Designing a minibinder against an HsdR N-terminal domain protein

A tryptophan on one of the target's strands is the most distinctive residue of this site, which also includes lysines, polar loops and nonpolar side chains. The target is a type I restriction enzyme HsdR N-terminal domain-containing protein from Chitinophagaceae, and the binder is an 84-residue minibinder that meets it with two helices. All structures and binding outcomes here are computed predictions, and none comes from an experiment.

Target sequence: MITINYPKFNFKIKEEKSKKLIFDEVRKLWVRLTPEEWVRQNFLQYLIQQKHYPASLIAVEKEIFIADVKKRCDIIIYKNSQPFIIVECKEMNVPINEKVINQILTYNQSLRVAILIITNGNSTFAYETLTQKTLTDIPEFNIA

Starting binder: SRERLRVLLEFARDRIDNFEHYWDTQAKPYLEEFAEKLRSGSSSGSSGLSEMDRENLRGIVEYFKEFIAGAKEDLRRIIREARQ

In silico complex, binder last:
Amino acid sequence: MITINYPKFNFKIKEEKSKKLIFDEVRKLWVRLTPEEWVRQNFLQYLIQQKHYPASLIAVEKEIFIADVKKRCDIIIYKNSQPFIIVECKEMNVPINEKVINQILTYNQSLRVAILIITNGNSTFAYETLTQKTLTDIPEFNIA
Amino acid sequence: SRERLRVLLEFARDRIDNFEHYWDTQAKPYLEEFAEKLRSGSSSGSSGLSEMDRENLRGIVEYFKEFIAGAKEDLRRIIREARQ
Repeated sequence: MITINYPKFNFKIKEEKSKKLIFDEVRKLWVRLTPEEWVRQNFLQYLIQQKHYPASLIAVEKEIFIADVKKRCDIIIYKNSQPFIIVECKEMNVPINEKVINQILTYNQSLRVAILIITNGNSTFAYETLTQKTLTDIPEFNIA
Repeated sequence: SRERLRVLLEFARDRIDNFEHYWDTQAKPYLEEFAEKLRSGSSSGSSGLSEMDRENLRGIVEYFKEFIAGAKEDLRRIIREARQ
């Protein structure tokens, strides 16, 4: 498990008709601020600001098709025309235990992603498929 | 080197593919919905853009500007590598 100490990122937050909204800097639109969305937005900024992934290479809530089955990925990053990182976001109250990890590993097996990440904002699990190892840190972006 | 150039070209392609996805799933549907609102008319009078419409259009512009800036940087890297 990785513990990420998020710095205080500068989010744009507003309230409309008793609903809190947060501005998604990747998609450039206002989305409803839920507990899961808070986790997603912090992880997005962590990837961009701390790990230097270009925002325009990140897709959020992207639907992809595998053998005619539609799959929605919370965060996906491509590298060398292949899925490089997929992140599954859970709200903080959802424990990241062995059962959850195994379900997400099985669900994402057919994607052939290089790194699979599961986070609830408090704990982060990262798995590198080629080495079959858990990671101790999220890799920094590089073009190579 | 040729391998480095190939990597840079694929990186630029990934950015373009991600932009195409954004365009097809977010920008174009918004623009089509907006155009339909204008076409179906405002027999009730108000012809101005709503606050939400302005926010959404601004977001599309901002996304496009970020994409262009990134694409220009991609091209600079490619040209530099090709020159040796």

Mutations are always in the binder. Each mutant is made from, and compared with, the working design, meaning the best design so far.

What does E66N do to a helix 2 glutamate that forms a salt bridge with target K28? Predicted affinity is far lower, and the starting design stays. The mutant cannot be placed on the target with confidence. Asparagine is shorter and uncharged, and the loss of a negative charge beside the lysine is the likely cause.

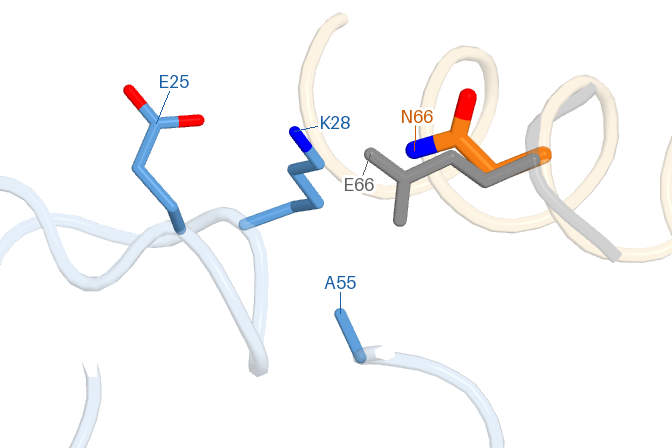
E66N, with the old side chain in gray, the new one in orange and target E25, K28 and A55 in blue. Dashes in these pictures mark polar contacts in a single prediction; the discussion ignores those that don't recur across predictions.

How does E10Q fare, on helix 1, where the glutamate only grazes target N80 and S81? The mutant outperforms in silico and becomes the working design. Binder Q10 rests against target N80 and hydrogen-bonds to S81, while binder D14 gives up a hydrogen bond to that serine but keeps its hold on the loop backbone. A neutral amide, able to both donate and accept hydrogen bonds, probably suits this spot better than an acid.

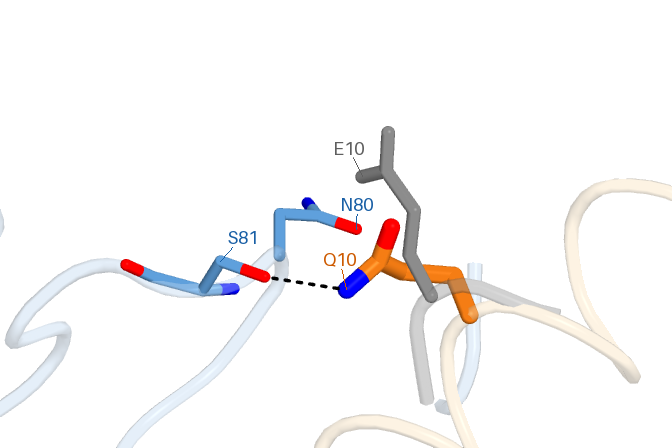
E10Q beside target N80 and S81.

What happens when V7A, D14S and H21S shorten three helix 1 side chains together? Binder V7 lies against target I143, and binder H21 against target K62. Binder D14 touches target K79 and hydrogen-bonds to the backbone of N80 and S81. This mutant is expected to be a much weaker binder and is dropped. The alanine hardly reaches target I143, binder S14 keeps the backbone bonds but loses target K79, and binder S21 hydrogen-bonds to target K62. Reduced packing or the lost charge may be responsible, but this mutant cannot separate the three mutations.

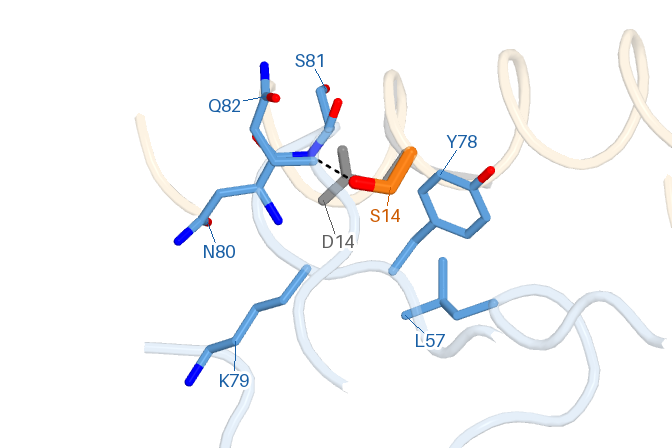
D14S with target Y78, K79, N80 and S81.

What comes of M52V, which replaces a helix 2 methionine resting on the target's tryptophan, W30? Predicted affinity is lower, so the working design is unchanged. The valine touches target E16, L21 and W30, and binder E51 gains a salt bridge with target K14. These added contacts do not explain the decline.

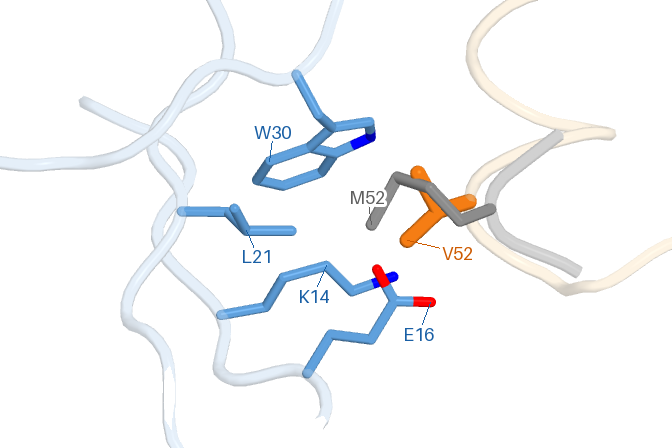
M52V among target K14, E16, L21 and W30.

How do H21R, N56P and E66S behave together? Binder H21 contacts target K62, binder N56 brushes target L29 and W30, and binder E66 pairs with target K28. The mutant underperforms by a wide margin in silico and is set aside, with no reliable bound arrangement to inspect. Plausible causes include an arginine near a target lysine, a proline disturbing helix 2 and another loss of the acid at position 66.

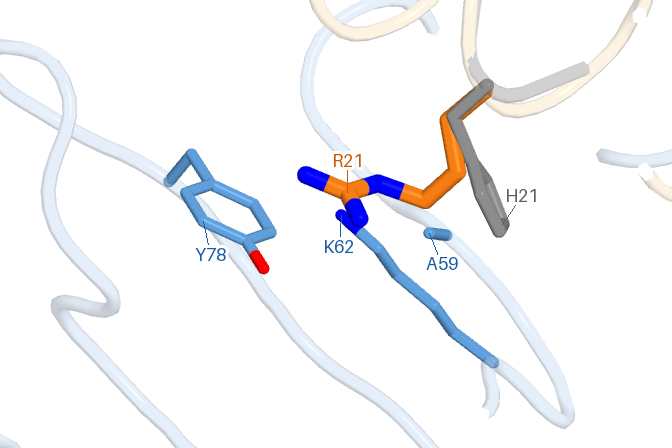
H21R laid onto the earlier design's pose, near target A59, K62 and Y78.

What about H21S, T25D and M52V in combination? Binder H21 leans on target K62, binder T25 has no lasting target contact, and binder M52 sits on target W30. Predicted affinity is higher, and all three mutations enter the working design. Binder S21 now touches and hydrogen-bonds to target K62, while binder D25, a helical turn away, forms a salt bridge with it. The valine again meets target E16, L21 and W30. Elsewhere, binder D14 gains contact with target N80, and binder Y63 with target R27. Since M52V alone was unfavorable, the polar pair around the lysine is a reasonable explanation, though neither member is tested alone.

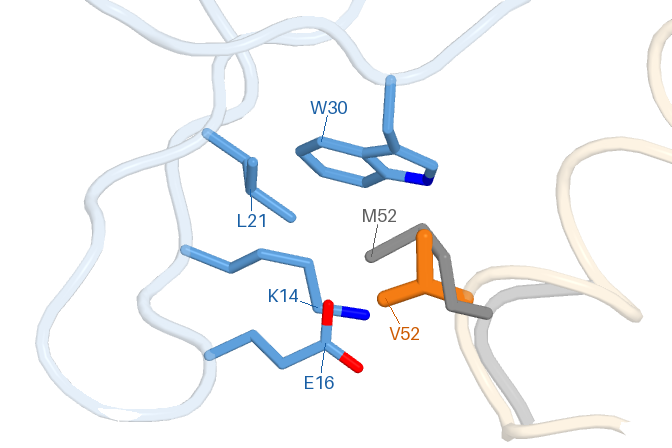
M52V with target K14, E16, L21 and W30 around it.

What follows from D14G, N56Y and G59D? Binder D14 lies against target K79 and N80 and bonds to the backbone of N80 and S81. Binder N56 now touches target L29 and W30 and bonds to the tryptophan's backbone, while binder G59 just skims target K28. A far weaker binder is expected, and the mutations are discarded. No trustworthy placement emerges. Glycine removes a hydrogen-bonding side chain and may loosen helix 1, and the two larger residues may crowd the target strand, but their separate effects are unknown.

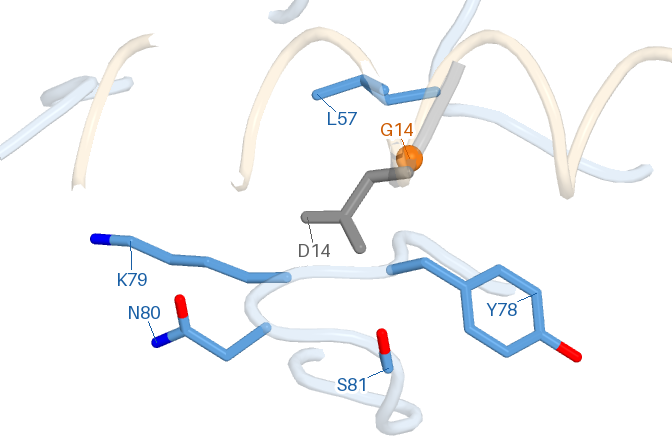
D14G laid onto the earlier design's pose, near target K79, N80 and S81.

What is the effect of D17I, where the aspartate makes only glancing contact with target S81? The mutant outperforms the working design in silico and replaces it. The isoleucine packs against target Y78 and S81. Its binder neighbor N18 gains contact with target Y78 and a hydrogen bond to the backbone of A59, although binder D14 no longer packs against target N80, nor binder V52 against target W30. A nonpolar side chain likely covers the tyrosine ring better than a charged one can.

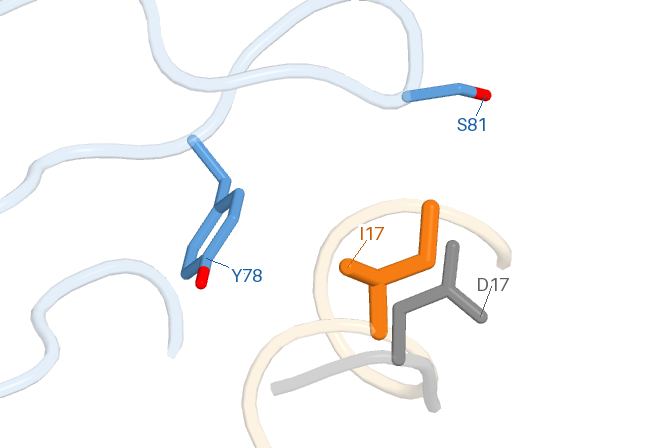
D17I next to target Y78 and S81.

How does D14N compare, given that the aspartate touches target K79 and bonds to the backbone of N80 and S81? Predicted affinity is lower, and the aspartate stays. The asparagine contacts target Y78 and K79 and keeps the backbone bond to S81, but loses the one to N80. The backbone of binder V52 also gains a hydrogen bond to target E16. As the two side chains are similar in size, the loop seems to prefer a carboxylate, which accepts hydrogen bonds through both oxygens.

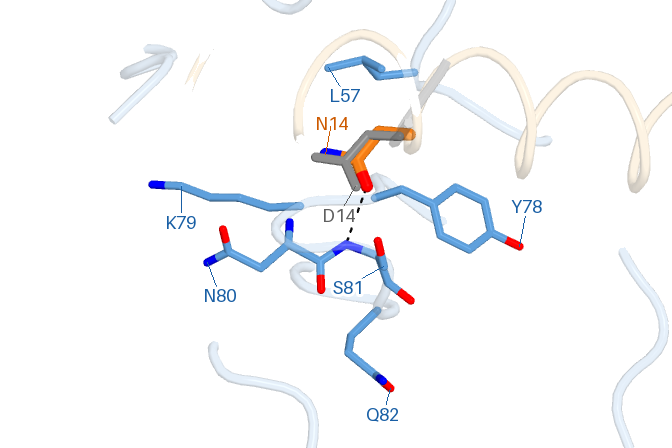
D14N with target Y78, K79, N80 and S81.

What do Y22I, Y30W and E66R do together? Binder Y22 lies along target R27 and bonds to its backbone, binder Y30 touches target L29, and binder E66 bridges to target K28. In silico the mutant underperforms heavily, and it is not kept. Binder I22 touches target A59 instead, and the new tryptophan finds no steady partner. Binder R66 contacts target V26 and A55 and bonds to the backbone of E25 and V26, but brings positive charge close to K28. Binder I17 and N18 also lose contacts. Repulsion would fit the earlier results at position 66, though losing the tyrosines may matter too.

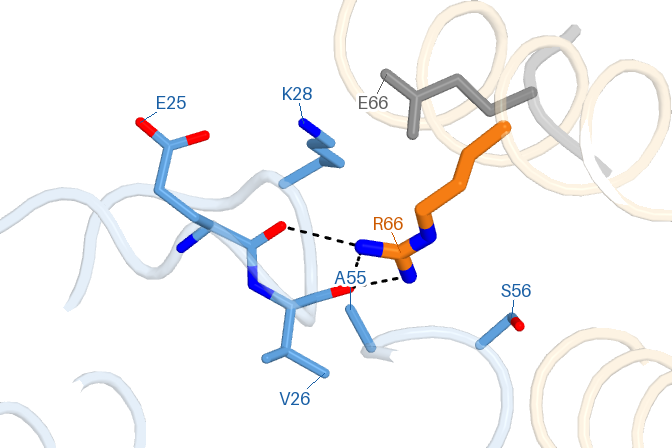
E66R near target E25, V26, K28 and A55.

What happens with R77A, which trims a helix 2 arginine that scarcely reaches target I143 in the working design? Predicted affinity is about the same, and the mutation is not adopted. The alanine has no stable target contact, while binder S50 gains a hydrogen bond to target E16 and binder V52 regains target W30. The arginine appears to contribute little.

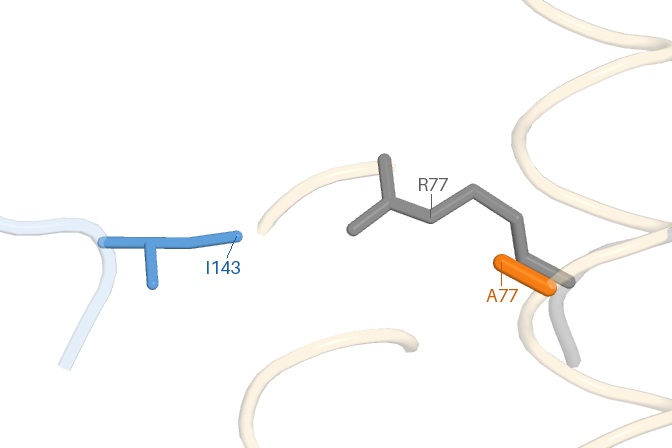
R77A and target I143.

How does E66D fare, shortening the acid that pairs with target K28? The mutant performs comparably in silico, so the glutamate remains. Aspartate keeps the salt bridge, and binder V52 again touches target W30. Set beside the similarly sized asparagine tried earlier, this suggests that charge matters more than length here.

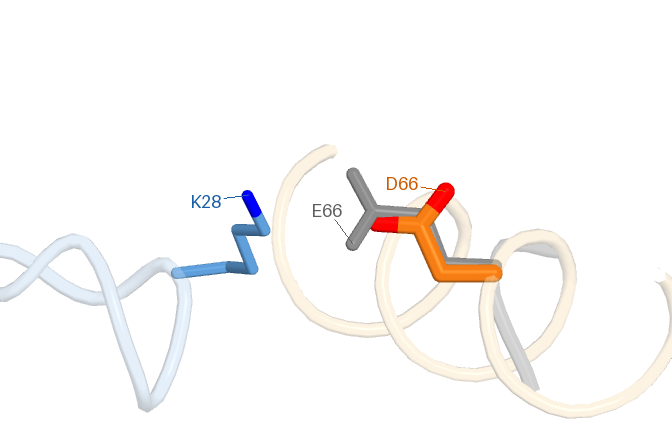
E66D facing target K28.

What does R15Q change, where the arginine rests on target S56 and hydrogen-bonds to it? The mutant is expected to be a weaker binder and is left behind. Glutamine keeps both interactions. Binder V7 loses target A144, while binder D14 and N56 gain contact with target Y78 and W30, respectively. The contacts offer no clear reason, though the arginine's charge or reach may count.

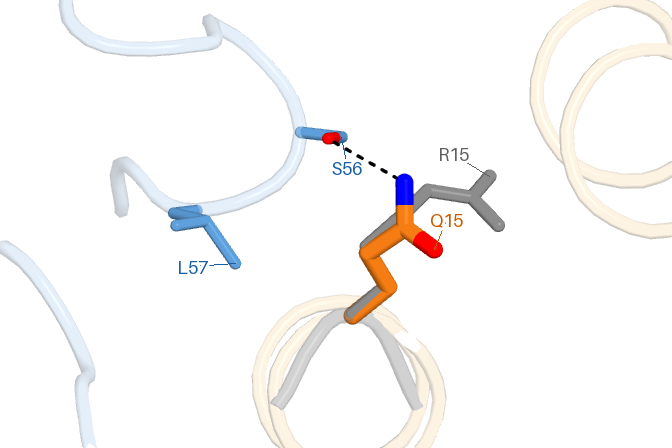
R15Q beside target S56 and L57.

What about Q26H, at a glutamine that touches target R27 and L29 and bonds to the backbone of V60? Predicted affinity is essentially unchanged, and the working design keeps its glutamine. Histidine reproduces these contacts, so either polar side chain seems able to do the job.

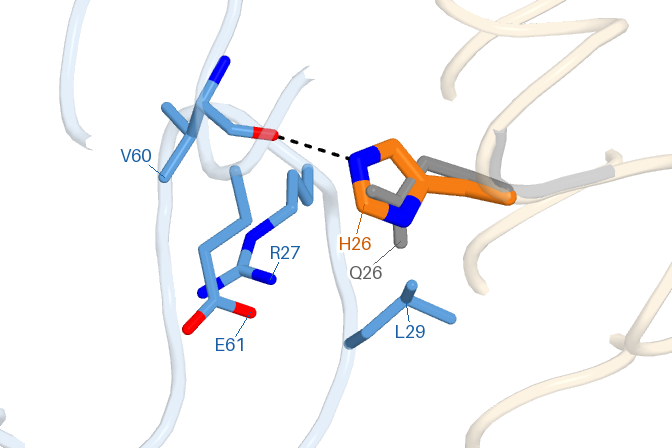
Q26H among target R27, L29, V60 and E61.

How does V7A behave on its own, with the valine now lying against target I143 and A144? The mutant is expected to bind about as well and is not carried forward. Alanine only brushes target I143, and binder R15 gains contact with target L57. The valine's packing looks dispensable, which hints that the serine mutations mattered more in the earlier V7A, D14S and H21S mutant, although the surrounding design has since changed.

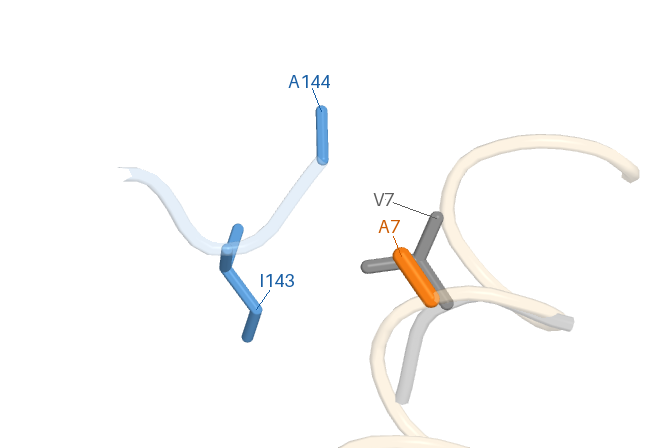
V7A near target I143 and A144.

What results from E36A, G45S and E66D? Binder E36 in helix 1 and G45 in the loop have no persistent target contact, while binder E66 pairs with target K28. The mutant is roughly level in silico, leaving the working design in place. The alanine and serine also stay out of the interface, and the aspartate preserves the salt bridge, which probably explains why so little changes.

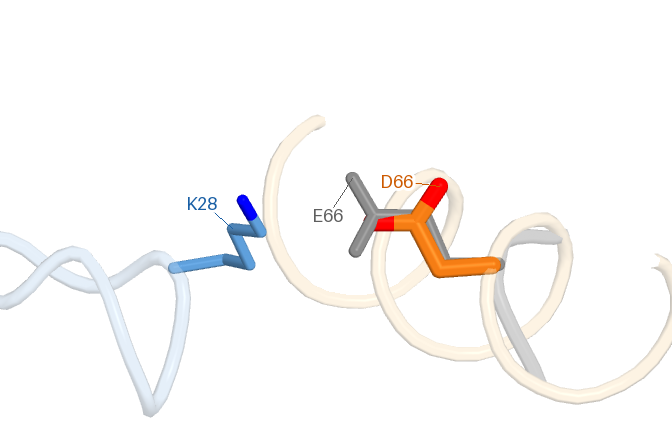
E66D alongside target K28.

The best design overall carries E10Q, D17I, H21S, T25D and M52V. Its predicted affinity is far higher than that of the starting binder, and its interface is modelled with confidence.

Final binder: SRERLRVLLQFARDRIINFESYWDDQAKPYLEEFAEKLRSGSSSGSSGLSEVDRENLRGIVEYFKEFIAGAKEDLRRIIREARQ

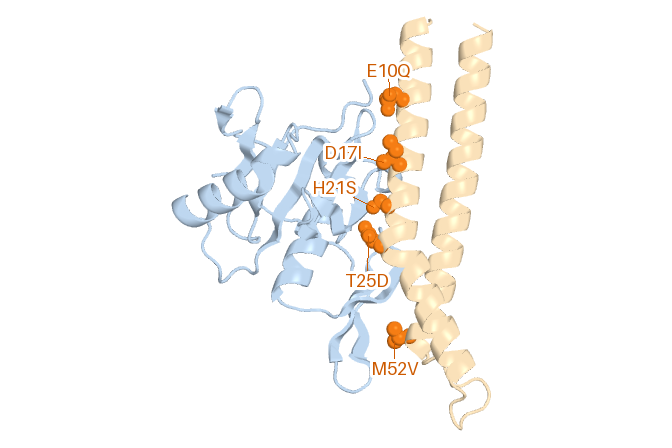
The final complex, with the target in pale blue, the binder in pale orange and side chains that differ from the start as orange spheres.

Against this target, the predictions favor an acid of either length at binder position 66, facing target K28, and an aspartate at 14 for the backbone of target N80 and S81. Nearby they favor a neutral amide at binder position 10, arginine over glutamine at 15, and a nonpolar side chain at 17 against target Y78. Serine at 21 and aspartate at 25, both meeting target K62, are favored as a set with valine at 52, which is unfavorable alone. Binder positions 7 and 77 tolerate alanine, and 26 accepts histidine.

The modelled interface also rests on residues never varied alone. Binder F11 covers the target's nonpolar P54, L57, F141 and I143, and binder N18 bonds to the backbone of target S56, I58 and A59. Binder Y22, Y30 and Y63 line target R27 to L29, while binder E55 and N56 engage target W30, with the glutamate also pairing with target K14. The predictions argue against removing the negative charge at binder position 14 or 66, and against judging a mutant simply by how many contacts it adds.